Biochemist: This site on a DNA-binding MarR family transcriptional regulator mixes nonpolar helical surface with exposed charges, so a binder has to cover the one while accommodating the other. The binder is a 66-residue miniprotein.

The target sequence is: MSLPDGEVDPLISSRVRAGILAFLSDRGAADFTELGAVLELANNTLSSHLQRLEAAGYIELRRGFLGRKPRTRVVLTQTGRTAWATHLDRLG

The starting binder is: SPEFLALIISKLLEDEKKAKTVAEMTAIFSYYSHKLSDPEDKEILRKVHEKAVKEFEKRRKKEAAQ

A model of the two together, with the target as the first chain:
């Protein structure tokens, strides 16, 4: 009932990181706050997973502002999109 | 094909019913959506998934209140 987890990319084998990549694959990008709310992740948990995905080049964090409010957008890179698609293809 | 979409919807609902978190359900959705080539079929599946997430959240709140 959970996704199969044989020999897969270790970053993608985490259920949390899989959920993040899945959501971003569907949407392309999301605000940090939106992503946390949708996936029900505490900020520190989400931040830790995003740092790992960013280090691998799977996402970019784009810090900026919406009006006067700080805003962090999480953007799926082409490398991340390809890695996620490859993962899904291997699950068959 | 409408038959393939129906099969995929059935499999999504079966697997998502067993999921323990919304993140897991989202990954399940992405897996099954990937098997569909038609964007309109993907959108149908997304709507099914979003309804399932709402029902999951409702069940969890009910169980937590008990």

How do they meet?

Structural biologist: The binder's second helix lies across target Ala18, Ala22, Phe23, Leu39, Trp84, Leu88 and Leu91, and its third helix approaches target Arg27 and Glu40. All structures and outcomes here are computed predictions rather than measurements, and real binding may differ.

Biochemist: Each trial alters the best binder so far, the parent. What happens with D15K, in the first helix, where Asp15 has no lasting contact with the target?

Structural biologist: The modelled interaction gets much weaker, and the binder no longer has a reliable placement. Reversing the charge might disturb the binder itself, but the contacts don't explain the loss.

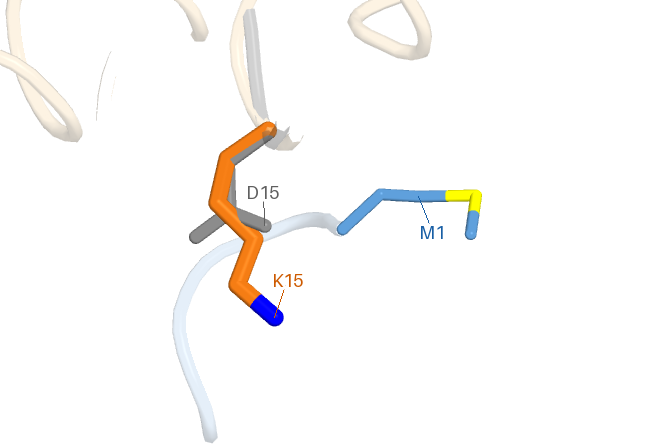
D15K is laid onto the parent's pose, with the old side chain gray, the new one orange and target Met1 blue. Here and below, any dashes link polar atoms that lie close in one sampled model; the description keeps to bonds found in a majority of the models.

Biochemist: Binder Arg46, in the third helix, sits near the like charge of target Arg27. What about R46K?

Structural biologist: It is strongly disfavored by the calculation, which finds no convincing arrangement of the complex. Lysine keeps the charge, so arginine's reach or its broad guanidinium group may matter.

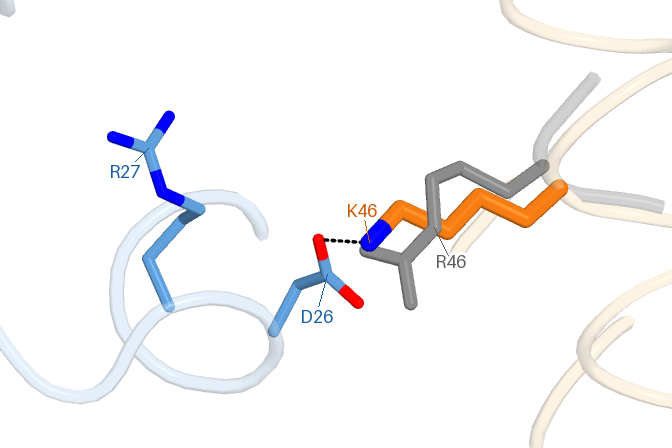
R46K is shown with target Asp26 and Arg27.

Biochemist: In the second helix, binder His34 rests against target Ala85 and Leu88 and hydrogen bonds to Asp89. How does H34R fare?

Structural biologist: It is predicted to be highly deleterious, and the docking becomes uncertain. Arginine could in principle pair with aspartate, but it probably cannot reproduce the compact ring's combination of packing and hydrogen bonding.

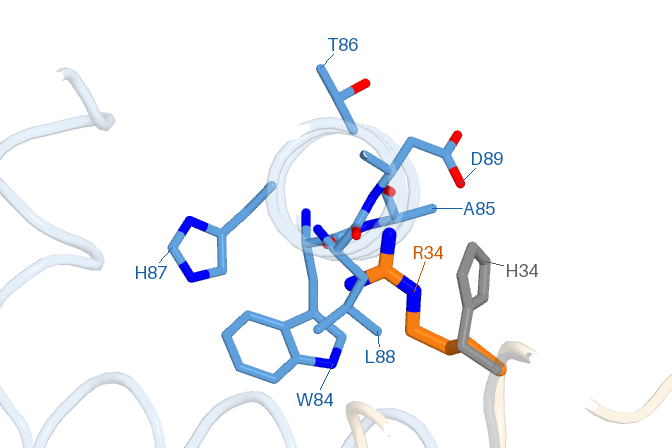
H34R is laid onto the parent's pose beside target Ala85, Leu88 and Asp89.

Biochemist: K18S shortens a first-helix lysine that makes no consistent target contact. What follows?

Structural biologist: The variant is far less likely to bind, by the model, and has no dependable pose. The contacts offer no explanation, though serine's low helix propensity could contribute.

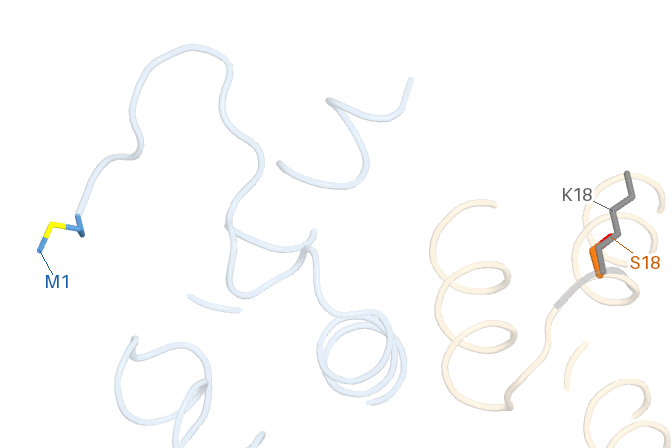
K18S is shown with target Met1.

Biochemist: Binder Glu57, in the third helix, lies close to target Glu40. What does E57R do?

Structural biologist: The modelled interface improves greatly, and this variant becomes the parent. Arg57 forms a salt bridge with target Glu40 and a hydrogen bond to the backbone of target Val38. The likely gain is that repulsion between two carboxylates gives way to attraction.

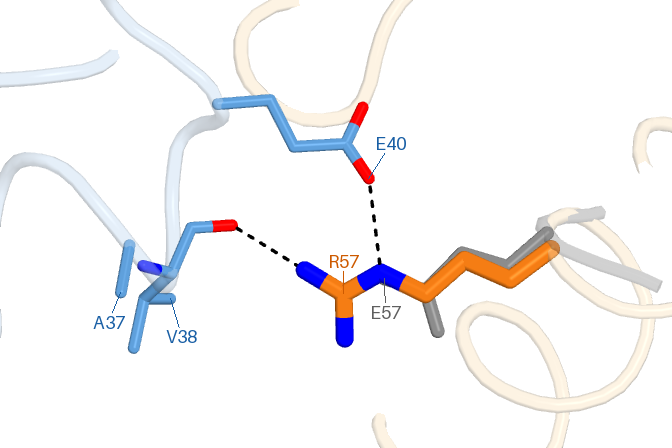
E57R is shown with target Ala37, Val38 and Glu40.

Biochemist: And H34T, replacing the histidine that meets target Ala85, Leu88 and Asp89?

Structural biologist: The modelled interaction gets far weaker, with no trustworthy placement. Threonine may be too short to span those partners. Taken with the arginine result, this suggests that histidine's particular shape matters.

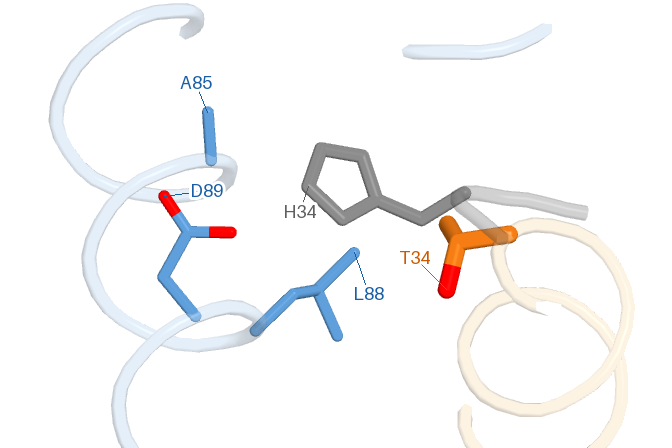
H34T is shown with target Ala85, Leu88 and Asp89.

Biochemist: Binder Ala27, in the second helix, touches target Ala18. What comes of A27H?

Structural biologist: The calculation strongly disfavors it. Histidine keeps the contact with target Ala18, reaches Trp84 and hydrogen bonds to His87. Those additions may not repay the cost of pulling a polar ring out of water into largely nonpolar surroundings.

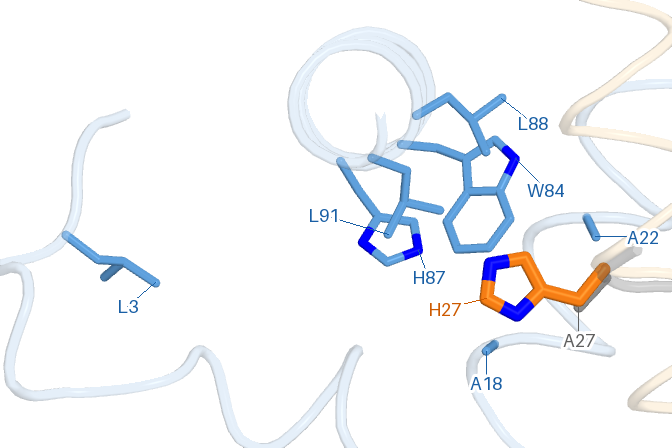
A27H is shown with target residues including Ala18, Trp84 and His87.

Biochemist: One turn along, binder Tyr31 lies against target Leu88 and Leu91 and hydrogen bonds to the Gly92 backbone. What about Y31W?

Structural biologist: The modelled interface deteriorates sharply. Tryptophan still meets both leucines but loses the bond to target Gly92. Its larger ring may fit poorly, although this trial alone cannot separate shape from hydrogen bonding.

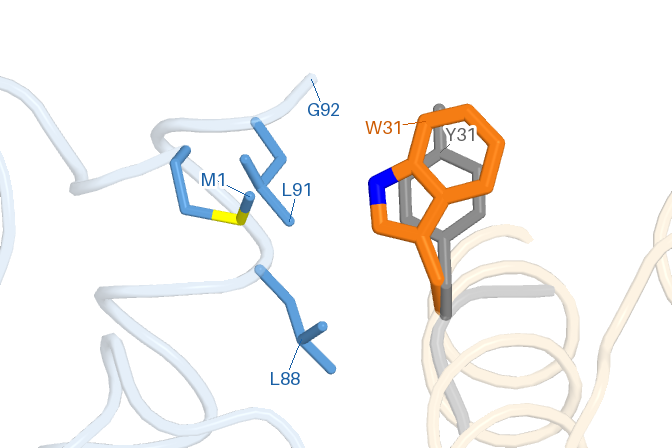
Y31W is shown with target Met1, Leu88, Leu91 and Gly92.

Biochemist: R57Y replaces the arginine that engages target Glu40 and the Val38 backbone. How does it compare?

Structural biologist: Binding becomes much less likely, by the model. Tyrosine leans against target Glu40, but both polar links are gone. A neutral ring presumably cannot replace a positive charge beside that carboxylate.

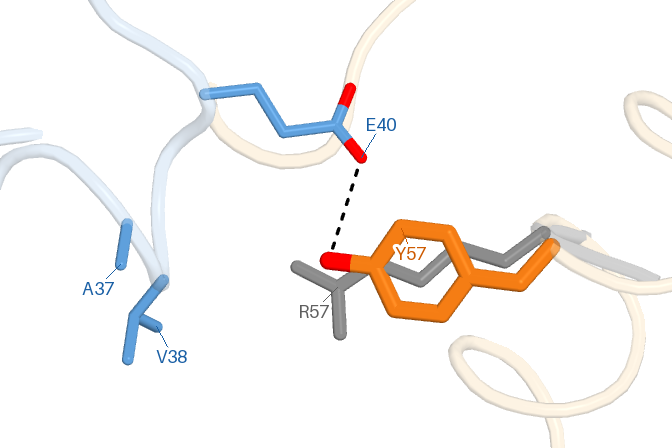
R57Y is shown with target Ala37, Val38 and Glu40.

Biochemist: A27S adds a hydroxyl to the alanine touching target Ala18. What is the effect?

Structural biologist: The substitution is predicted to be strongly deleterious. Serine hydrogen bonds to the backbone of target Gly19 but gives up the packing against Ala18. As with histidine, a new hydrogen bond seems poor compensation for polarity here.

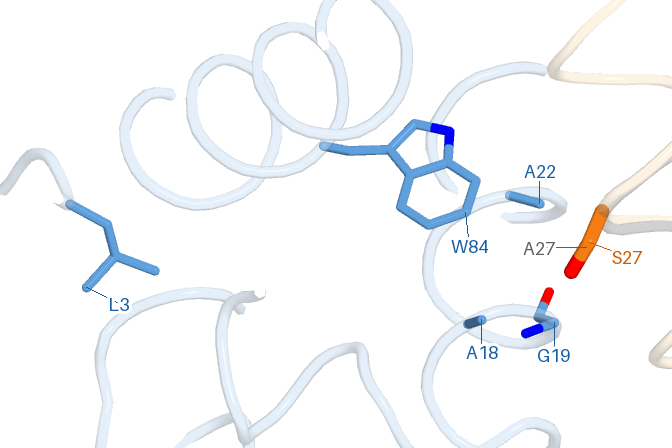
A27S is shown with target residues including Ala18, Gly19 and Ala22.

Biochemist: And A27I, putting a branched hydrocarbon at that same contact with target Ala18?

Structural biologist: The modelled interaction gets stronger, so the parent now carries both E57R and A27I. Isoleucine nestles against target Arg15, Ala18, Gly19 and Trp84, and binder Ser30 gains a hydrogen bond to target Ser25. The larger side chain probably fills space that alanine leaves open, without burying a polar group.

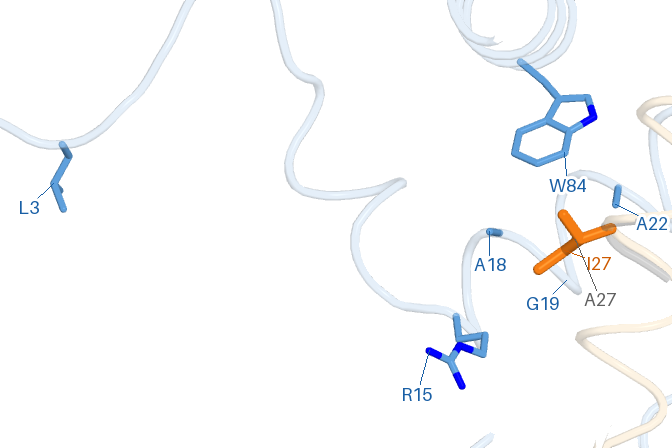
A27I is shown with target residues including Arg15, Ala18, Gly19 and Trp84.

Biochemist: R57K swaps in lysine where arginine bonds to target Val38 and Glu40. What happens?

Structural biologist: It is predicted to be neutral, and the parent keeps arginine. Lysine only grazes target Ala37, Val38 and Glu40. Set beside glutamate and tyrosine, this suggests that positive charge counts for more than arginine's exact bonds.

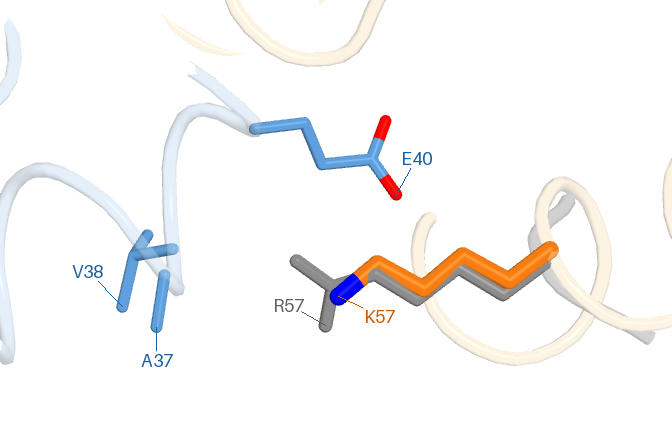
R57K is shown with target Ala37, Val38 and Glu40.

Biochemist: Binder Ser30, in the second helix, sits against target Ala22 and Trp84 and hydrogen bonds to Ser25 and Trp84. What does S30N do?

Structural biologist: The modelled interface deteriorates severely, leaving the binder's position unclear. Asparagine can also hydrogen bond, but its amide probably needs more room than this close approach allows.

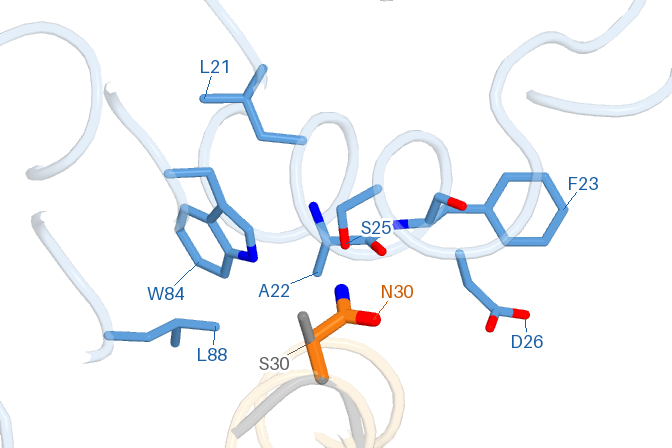
S30N is laid onto the parent's pose near target Ala22, Ser25 and Trp84.

Biochemist: What about S10A, in the first helix, where serine has no stable target contact?

Structural biologist: The modelled interaction is essentially unchanged, and the parent stays. Alanine doesn't engage the target either, which probably explains the indifference.

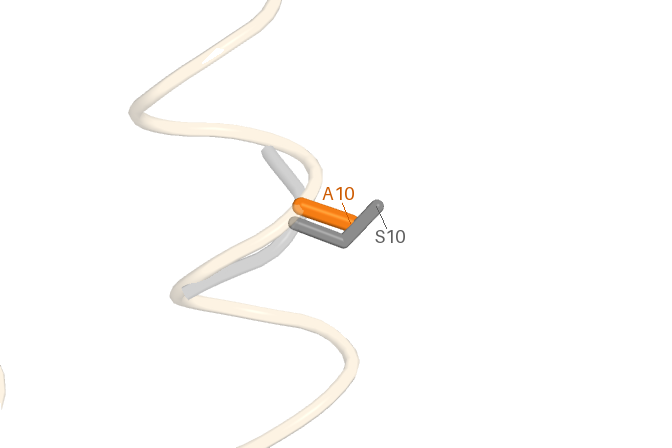
S10A is shown with no target residue near enough to draw.

Biochemist: S30W puts an indole where serine meets target Ala22, Ser25 and Trp84. How does that fare?

Structural biologist: It is heavily disfavored by the calculation, and no credible pose emerges. So large a ring would plausibly hold the helices apart, as well as displacing serine's hydrogen bonds.

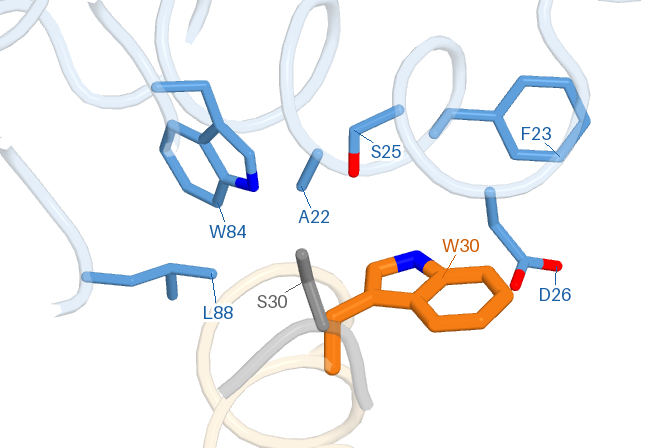
S30W is shown with target residues including Ala22, Ser25 and Trp84.

Biochemist: In the current parent, binder Arg46 forms a salt bridge with target Asp26. What does R46A do?

Structural biologist: The modelled interaction gets weaker. Alanine makes no persistent target contact, so the missing salt bridge is a likely cause. The earlier lysine result suggests that charge alone is not enough at this position.

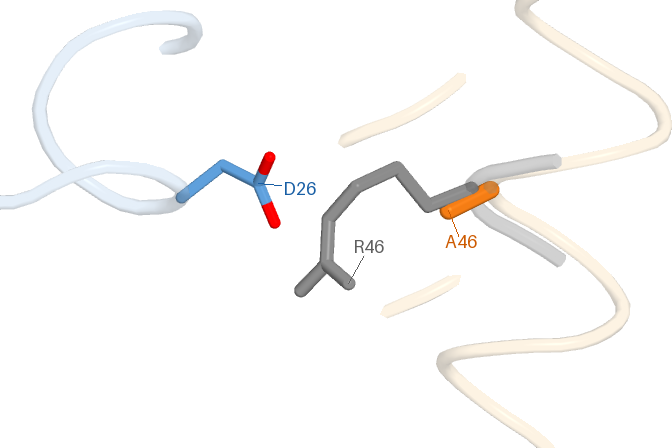
R46A is shown with target Asp26.

Biochemist: Binder Tyr31 now contacts target Leu88, Leu91 and Gly92, still hydrogen bonding to the Gly92 backbone. And Y31F?

Structural biologist: The variant is about as likely to bind, by the model, and tyrosine is retained. Phenylalanine keeps that packing without the hydrogen bond, while binder Val22 and Thr26 lose contact with target Leu39. The hydroxyl therefore looks dispensable, which points to size or shape as tryptophan's problem.

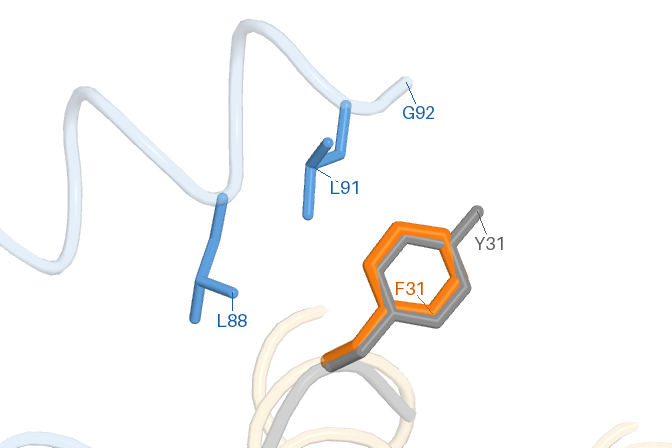
Y31F is shown with target Leu88, Leu91 and Gly92.

Biochemist: S30M brings a flexible, nonpolar chain to serine's place by target Ala22, Ser25 and Trp84. What results?

Structural biologist: It is predicted to be very deleterious, with no well-defined docking. Amide, aromatic and flexible replacements all fare badly, so limited space is the simplest inference, though lost hydrogen bonds may contribute.

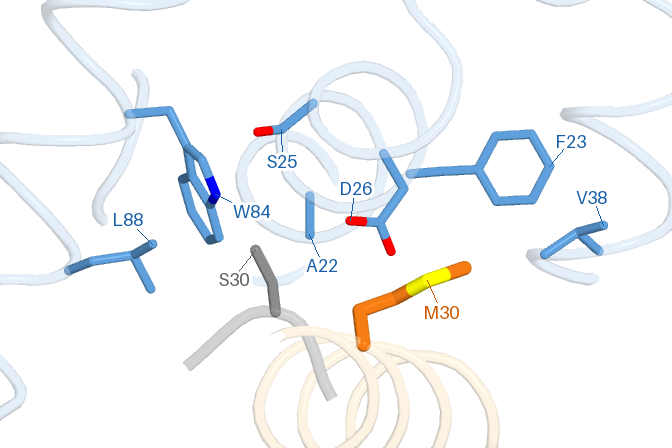
S30M is shown with target residues including Ala22, Ser25 and Trp84.

Biochemist: Binder Ala23, in the second helix, just brushes target Arg15, Gly19 and Leu39. What about A23S?

Structural biologist: The calculation shows no real preference, so alanine stays. Serine skims the same residues plus target Val16 and Leu41, perhaps too loosely for the hydroxyl to matter.

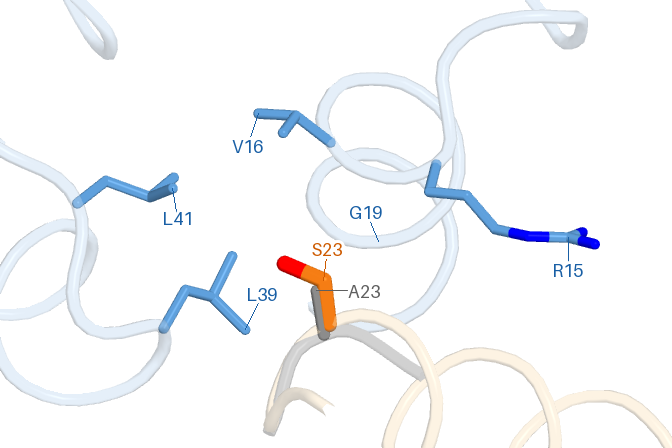
A23S is shown with target Arg15, Val16, Gly19, Leu39 and Leu41.

Biochemist: Which design ranks highest overall?

Structural biologist: The one carrying E57R and A27I. Its interface is confidently predicted, and its modelled interaction is much stronger than the starting binder's.

Its sequence is: SPEFLALIISKLLEDEKKAKTVAEMTIIFSYYSHKLSDPEDKEILRKVHEKAVKEFRKRRKKEAAQ

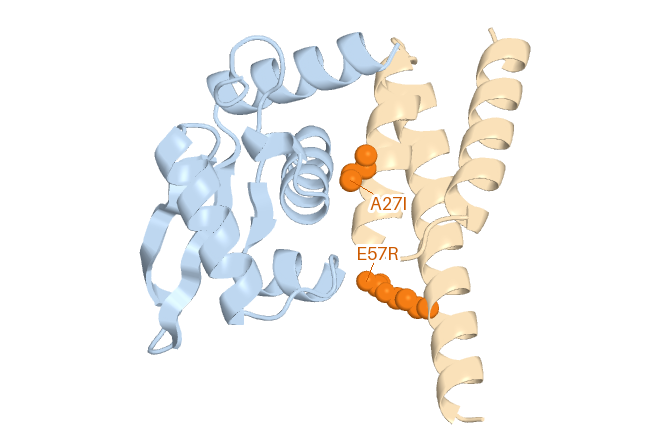
The whole final complex is shown with the target pale blue, the binder pale orange, and binder Ile27 and Arg57 as orange spheres.

Biochemist: So what does this target want from a binder?

Structural biologist: The predictions favor a closely fitted second helix. Binder position 27 suits a branched nonpolar side chain against target Ala18, Gly19 and Trp84. Position 30 suits a small serine, hydrogen bonding to target Ser25 and Trp84. Position 31 takes tyrosine or phenylalanine over target Leu88 and Leu91, and position 34 prefers histidine beside target Asp89.

On the third helix, they favor positive charge facing the target's acids: arginine at binder position 46 for target Asp26, and arginine or lysine at 57 for target Glu40. Binder Val22, Glu24, Thr26, Phe29, Lys35 and Arg60 also make modelled contacts, but no trial tests them.

The predictions argue against polar residues at binder position 27, anything larger than serine at 30, tryptophan at 31, arginine or threonine at 34, and glutamate or tyrosine at 57. They also favor keeping binder Asp15 and Lys18, even though neither has a steady hold on the target.